Researcher: The target is a bacterial DUF1801 domain-containing protein: MQTNPKVDEFMDELEHPLKEELQVVRRIILEANPKMTEDIKWGGPTFSYGKNMATLTVRTKKFVHLFFQEGASIKDNSGLLDGDAEHVRVARFHSMEEVEEKKDDLVAVVEEFVRMQEAE

The starting design is a 71-residue minibinder: QESEEERFIEEVLKEIENEDEMVEKFAKLLEMSGISEEKYQMLIEMLVTLYQDGDEDDVVALAIDILKDDQ

Predicted starting complex, target first:
């Protein structure tokens, strides 16, 4: 797995009570599909393939907050993607245990997003 | 030493008391930034979601970061 040095620097400087959980979620996303890329956008680590998929909004300290810009369009039968807004969805992880419990659901969301981008 | 733009954004977003007021104030700021309507809708939904999760100070700081990224 190759990471973007800009995101590595951002994370190295970050003070966050769930920093280790943020890094694990980041790793899960990048490892789920090698075509995923990362950059710093929208105030945090943002993961993309063709379009932005999701941003870790690191200012939220109470949990790992993963914001999906067009999450409403991603098929998700697991309940990982929460919300009922027109475009966006959120995934929340409150602990490393919850990250591990939801890992397979997150991998499935990443793979569905990539499939959607390849189908256009 | 804050930029004048950052101080202005903070002043506009100061004392947001509810979700509707936040949307109105961000709509004004986003018109000034010139971002696309699609991006505007996603940003508003993002900020509303963060506001509902309970930290108004973080919403203002995030809005500043996002508006700077669009430039």
């Amino acid at each position: 797995m190759q990471t973007n040095p800009k995101v590595d620097e951002f994370m190295d400087e970050l003070e966050h009570p769930l920093k280790e959980e943020l890094q694990v979620v980041r790793r899960i996303i990048l490892e789920a599909n090698p075509k995923m890329t990362e950059d710093i956008k929208w105030g945090g680590p943002t993961f993309s393939y063709g379009k932005n998929m999701a941003t870790l909004t690191v200012r939220t300290k109470k949990f790992v907050h993963l914001f999906f810009q067009e999450g409403a369009s991603i098929k998700d039968n697991s309940g990982l993607l929460d919300g009922d807004a027109e475009h966006v969805r959120v995934a929340r992880f409150h602990s490393m245990e919850e990250v591990e419990e939801k890992k397979d659901d997150l991998v499935a969301v990443v793979e569905e997003f990539v499939r959607m981008q390849e189908a256009e | 030493q804050e930029s004048e733009e950052e101080r202005f954004i903070e002043e506009v977003l100061k004392e947001i008391e509810n979700e509707d007021e936040m949307v109105e104030k961000f709509a004004k700021l986003l018109e000034m930034s010139g971002i696309s309507e699609e991006k505007y809708q996603m940003l508003i939904e993002m900020l509303v979601t963060l506001y509902q999760d309970g930290d108004e100070d973080d919403v203002v700081a995030l809005a500043i970061d996002i508006l700077k990224d669009d430039q």

How does it sit on the target?

Modeller: The predictions cannot place it reliably. Every structure and binding effect here is computed, with nothing measured.

Researcher: The first variant combines D58S and I66R in the binder's fourth helix, where neither original residue has a known contact. Do they strengthen predicted binding?

Modeller: No, predicted binding gets weaker. The placement stays uncertain, so contacts cannot explain why, and the two effects cannot be separated. The starting design remains the parent sequence, the best so far.

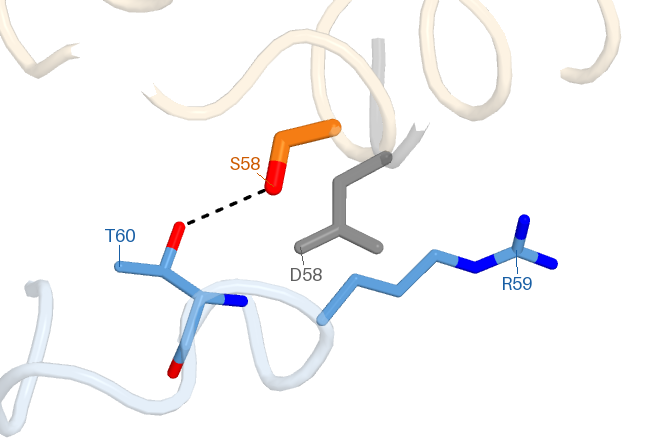
D58S near target Arg59 and Thr60, with the old side chain gray, the new one orange and target residues blue. Here and below, any dashes link polar atoms that lie close in one sampled model; some don't hold up in repeat predictions, and the text doesn't count them.

Researcher: L50N replaces a leucine in the binder's third helix, also without known contacts. Is this a stronger or weaker binder?

Modeller: Stronger, by prediction. The binder now settles into place, with its Asn50 hydrogen-bonded to target Thr60. A polar amide probably suits that hydroxyl-bearing neighbour better than leucine does. L50N joins the parent sequence.

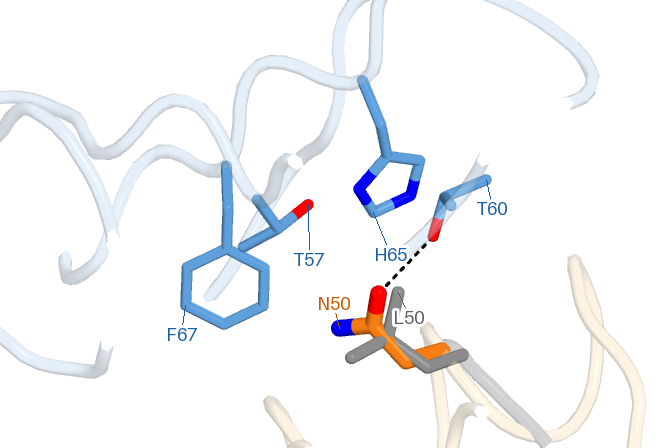
L50N with target Thr57, Thr60, His65 and Phe67.

Researcher: Binder Leu62, in the fourth helix, grazes target Trp42 and Arg59. How does L62A stack up against the parent sequence?

Modeller: Far behind it in predicted binding, and the pose becomes uncertain. Alanine may be too short to reach the target, though such light contacts hardly explain so large a drop.

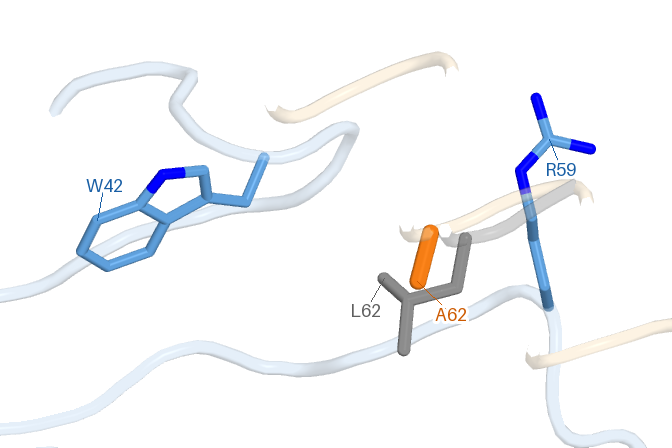
L62A laid onto the earlier design's pose, with target Trp42 and Arg59.

Researcher: Does L62E, replacing that same leucine, hold on to the target more tightly?

Modeller: Seemingly not; its predicted grip loosens sharply. Glutamate could in principle pair with target Arg59, but no dependable pose emerges to support that. Leucine stays.

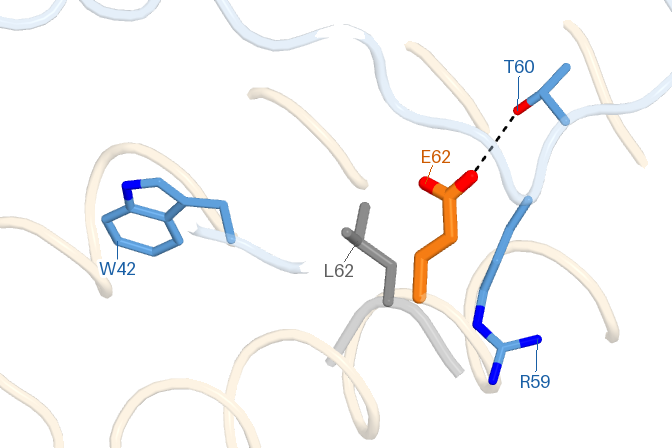
L62E with target Trp42, Arg59 and Thr60.

Researcher: Binder Glu45, in the third helix, lies against the target loop from Ala85 to Val88. It hydrogen-bonds to the backbone of Glu86, His87 and Val88, despite the like charge of Glu86. Does E45Y strengthen binding?

Modeller: No, predicted binding gets much weaker, with no settled pose. A carboxylate can accept hydrogen bonds from backbone NH groups, and a bulky neutral ring is probably a poor replacement.

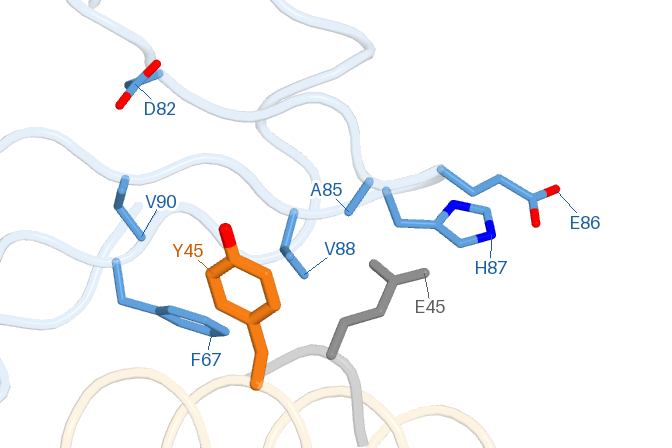
E45Y with target Phe67, Ala85, Glu86, His87 and Val88.

Researcher: E45Q keeps the shape of that loop-binding glutamate without its charge. Stronger or weaker?

Modeller: Predicted to be weaker, and again the placement is uncertain. The negative charge seems to be worth more than any repulsion from target Glu86 costs. The binder keeps Glu45.

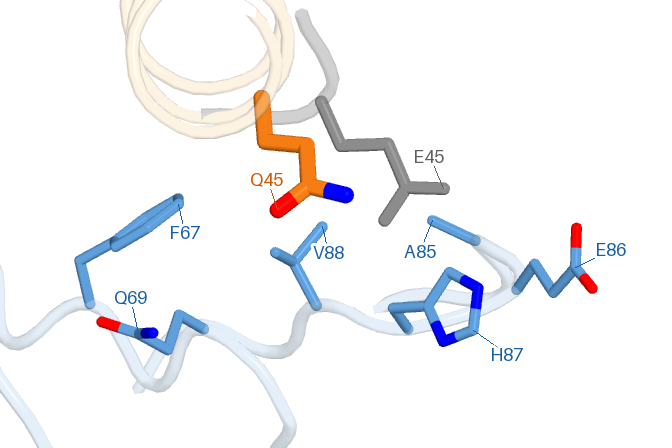
E45Q with target Ala85, Glu86, His87 and Val88.

Researcher: Binder Leu43, in the third helix, rests against target Trp42. How does L43Y compare with the parent sequence?

Modeller: It is ahead in predicted binding. Tyrosine meets the same tryptophan, plausibly offering its ring a broader aromatic surface. Binder Met42 also shifts from Trp42 to target His87, and binder Asp69 leaves Trp42. L43Y is carried forward.

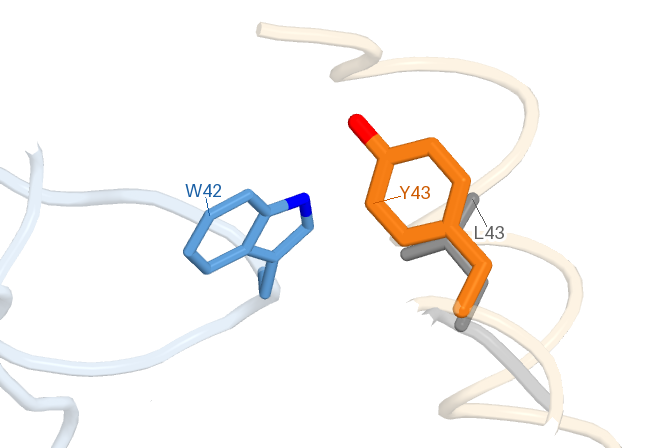
L43Y with target Trp42.

Researcher: Binder Asp53, in the third helix, contacts target Phe63, hydrogen-bonds to His65 and forms a salt bridge with Arg92. Does D53G hold on more tightly?

Modeller: Seemingly not; the modelled grip loosens greatly and the pose becomes unreliable. Glycine has no side chain to make those interactions and may also destabilize the helix. Asp53 stays.

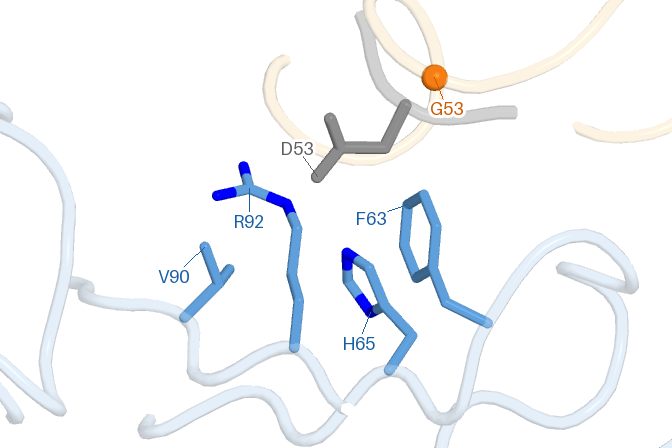
D53G laid onto the earlier design's pose, with target Phe63, His65, Val90 and Arg92.

Researcher: In the current parent sequence, binder Asn50 only brushes target Thr60. Does N50Q strengthen binding?

Modeller: No, predicted binding stays about the same. The longer amide reaches Thr60 with a hydrogen bond, but that evidently adds little, so the substitution is set aside.

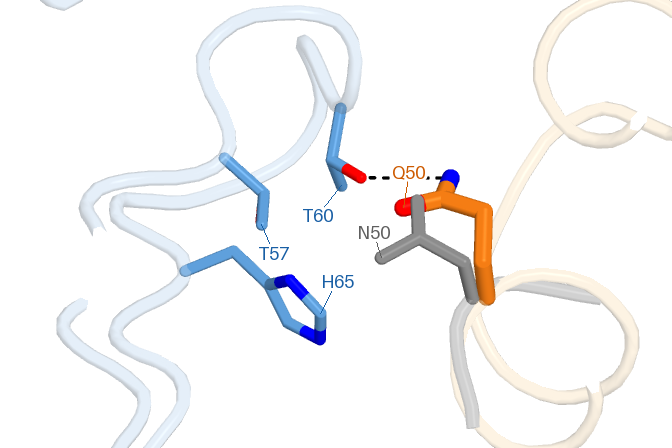
N50Q with target Thr57, Thr60 and His65.

Researcher: E45D shortens the binder glutamate that bonds to the target loop's backbone. Is it stronger or weaker?

Modeller: Neither, about on par in the predictions. Aspartate lacks those hydrogen bonds and instead lies against target Phe67 and Val88. Binder Met42 gains Phe67, while it and binder Gln41 lose target His87. Keeping the charge may matter more than the exact bonds. The parent sequence is unchanged.

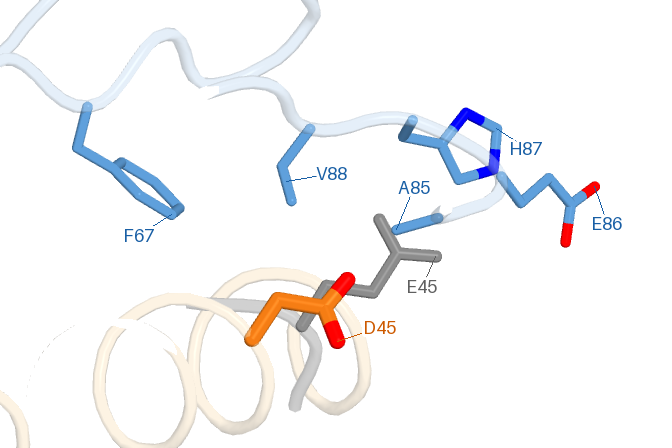
E45D with target Phe67, Ala85, Glu86, His87 and Val88.

Researcher: Binder Thr49, in the third helix, sits against Phe67 on a target strand. How does T49Y stack up?

Modeller: Roughly level in predicted binding. Tyrosine spreads across target Phe67, Gly83, Ala85, Val88 and Val90 and hydrogen-bonds to the Val88 backbone, while binder Asp69 regains target Trp42. The contacts don't explain why all this brings no gain, and threonine stays.

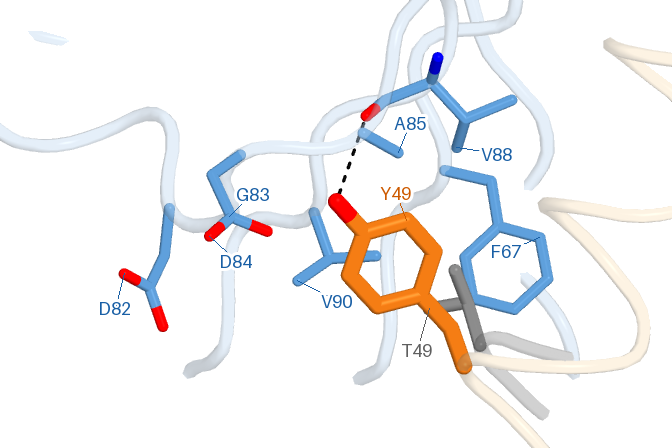
T49Y with target Phe67, Gly83, Ala85, Val88 and Val90.

Researcher: T49I and N50Q together replace the binder's threonine on target Phe67 and its asparagine beside target Thr60. Does this variant hold on more tightly?

Modeller: Seemingly yes, according to the predictions. Isoleucine covers target Phe67, Val88 and Val90, and glutamine hydrogen-bonds to Thr60. Binder Met46 gains Val88, while binder Ile66 loses target Trp42. N50Q alone is neutral, so isoleucine's fit to this hydrophobic patch is the likelier cause, though it may need the glutamine alongside. Both enter the parent sequence.

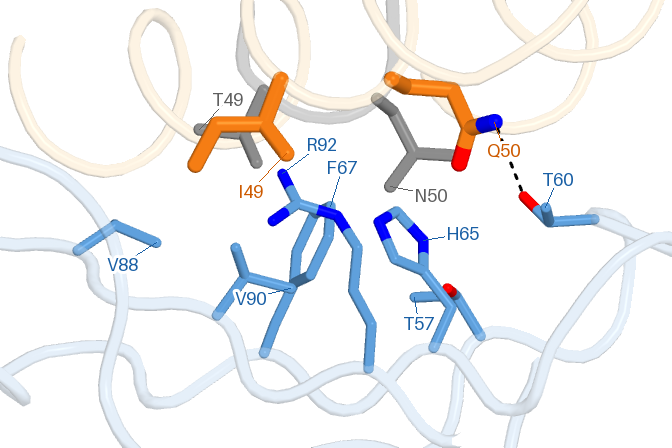
T49I and N50Q with target Thr60, Phe67, Val88 and Val90.

Researcher: Binder Glu6, in the first helix, has no consistent contact with the target. Does E6N strengthen binding?

Modeller: No, predicted binding stays about the same. Asparagine is also clear of the interface, which probably explains that, although binder Met46 slips off target Val88. The substitution is not kept.

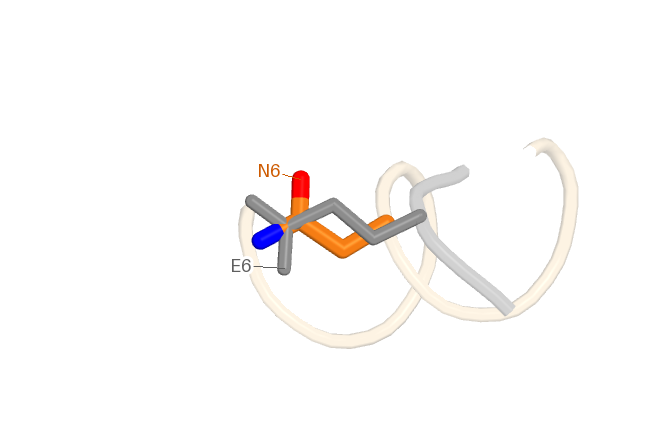
E6N, with no target residue close enough to be drawn.

Researcher: Binder Met42, in the third helix, leans on target Gln69 and His87. Is M42S stronger or weaker?

Modeller: Weaker, as modelled. Serine still touches His87 and hydrogen-bonds to Gln69, but that apparently fails to make up for methionine's larger nonpolar surface. Met42 stays.

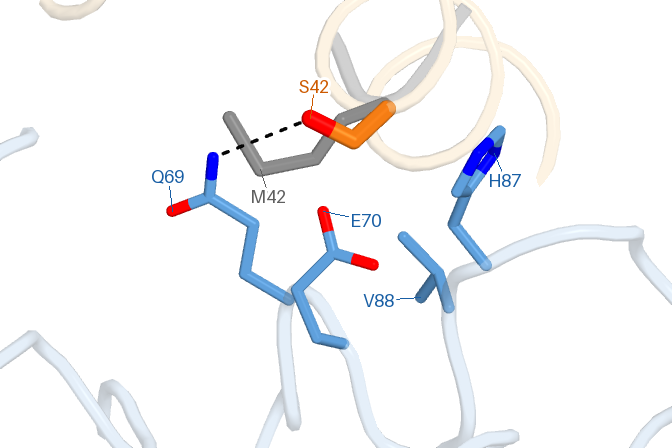
M42S with target Gln69, Glu70, His87 and Val88.

Researcher: E45R reverses the charge of the binder glutamate bound to the loop around target Glu86. How does it stack up?

Modeller: Far behind in predicted binding. Arginine touches only target Val88, with no backbone hydrogen bonds or salt bridge to Glu86. Binder Gln41 loses target His87, and binder Met46 and Ile49 lose Val88, while Ile49 and Gln50 pick up target His65 and Arg59 respectively. The loop seems to prefer an acid, so Glu45 stays.

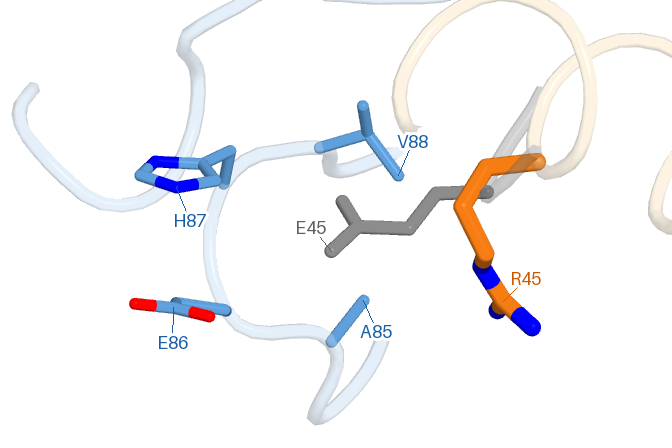
E45R with target Ala85, Glu86, His87 and Val88.

Researcher: Q41R comes with D53S. Binder Gln41, in the third helix, contacts target Glu86 and His87, while binder Asp53 engages target Phe63, His65 and Arg92. Does the pair hold on more tightly?

Modeller: Seemingly not; its predicted grip loosens. Arginine forms a salt bridge with Glu86, binder Glu45 gains a hydrogen bond to His87, and binder Ile66 regains target Trp42. Serine, however, only skims His65 and loses the Arg92 bridge. That loss would fit the D53G result, but neither substitution is isolated here. Both are dropped.

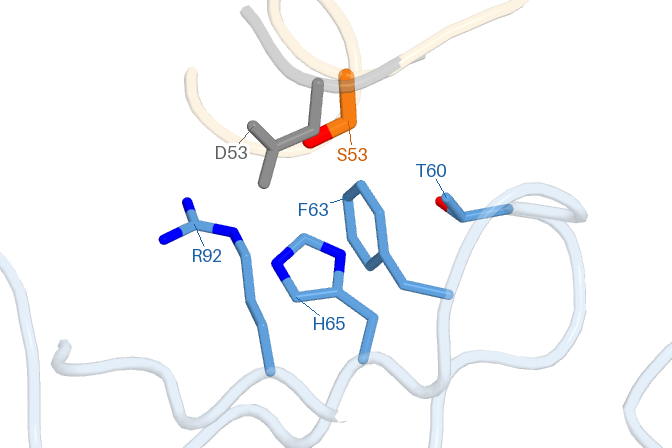
D53S with target Thr60, Phe63, His65 and Arg92.

Researcher: Binder Leu62 now makes faint contact with target Trp42 and Phe67. Does L62N strengthen binding?

Modeller: Yes, it greatly strengthens predicted binding. Asparagine hydrogen-bonds to target Arg59, and the backbone of binder Asp69 bonds to Trp42. Binder Gln50 trades its target Thr60 bond for contact with Phe67, and binder Met46 leaves target Val88. Since alanine and glutamate fare badly here in an earlier parent sequence, the size and geometry of this neutral amide probably matter. L62N is carried forward.

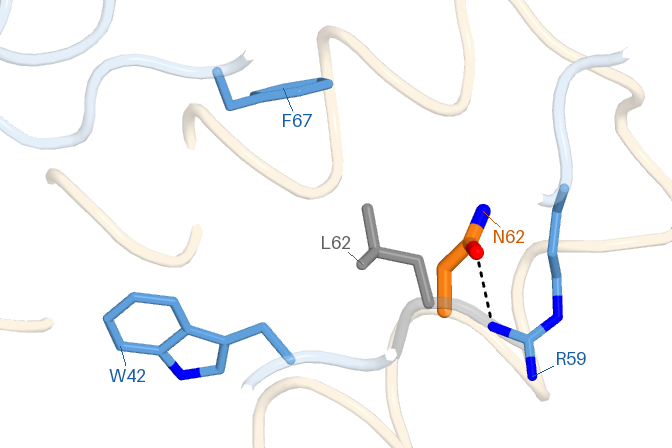
L62N with target Trp42, Arg59 and Phe67.

Researcher: K39L and N62A replace binder Lys39, a third-helix residue with no lasting target contact, and the asparagine bonded to target Arg59. Stronger or weaker?

Modeller: Weaker in the predictions. Leucine also stays off the target, alanine just grazes Arg59, and binder Asp69 loses its backbone bond to target Trp42. The missing hydrogen bonds are the likely cause, though K39L could contribute. Neither substitution is kept.

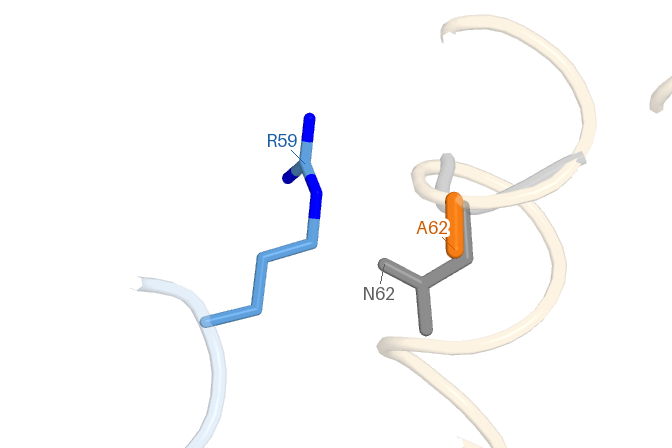
N62A with target Arg59.

Researcher: Which design is best overall?

Modeller: The one carrying L43Y, T49I, L50Q and L62N. It has a well-defined modelled interface and is predicted to bind far better than the start. Its sequence is: QESEEERFIEEVLKEIENEDEMVEKFAKLLEMSGISEEKYQMYIEMLVIQYQDGDEDDVVANAIDILKDDQ

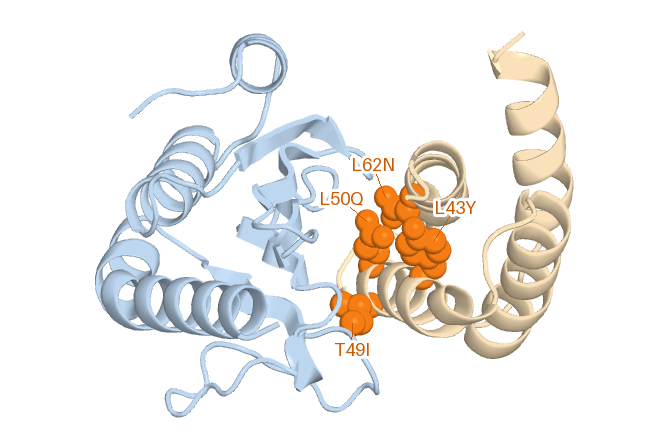
The final complex, with the target pale blue, the binder pale orange and side chains that differ from the start as orange spheres.

Researcher: What does this target want from a binder?

Modeller: The predictions favor a third helix with acids at binder positions 45 and 53, the first against the target's Ala85 to Val88 loop and the second meeting His65 and Arg92. Around them they favor methionine at 42 against target Gln69 and His87, tyrosine at 43 against Trp42, and isoleucine at 49 over Phe67, Val88 and Val90, paired with glutamine at 50.

In the fourth helix they favor asparagine at 62, bonded to target Arg59. Binder Asp65 also forms a salt bridge with that arginine, while binder Met46, Asp69 and Gln71 contact target Trp42, though no variant tests those four.

The predictions argue against removing either third-helix acid, shrinking position 42 to serine, or putting alanine or glutamate at 62. An added hydrogen bond or a wider footprint does not by itself ensure better predicted binding.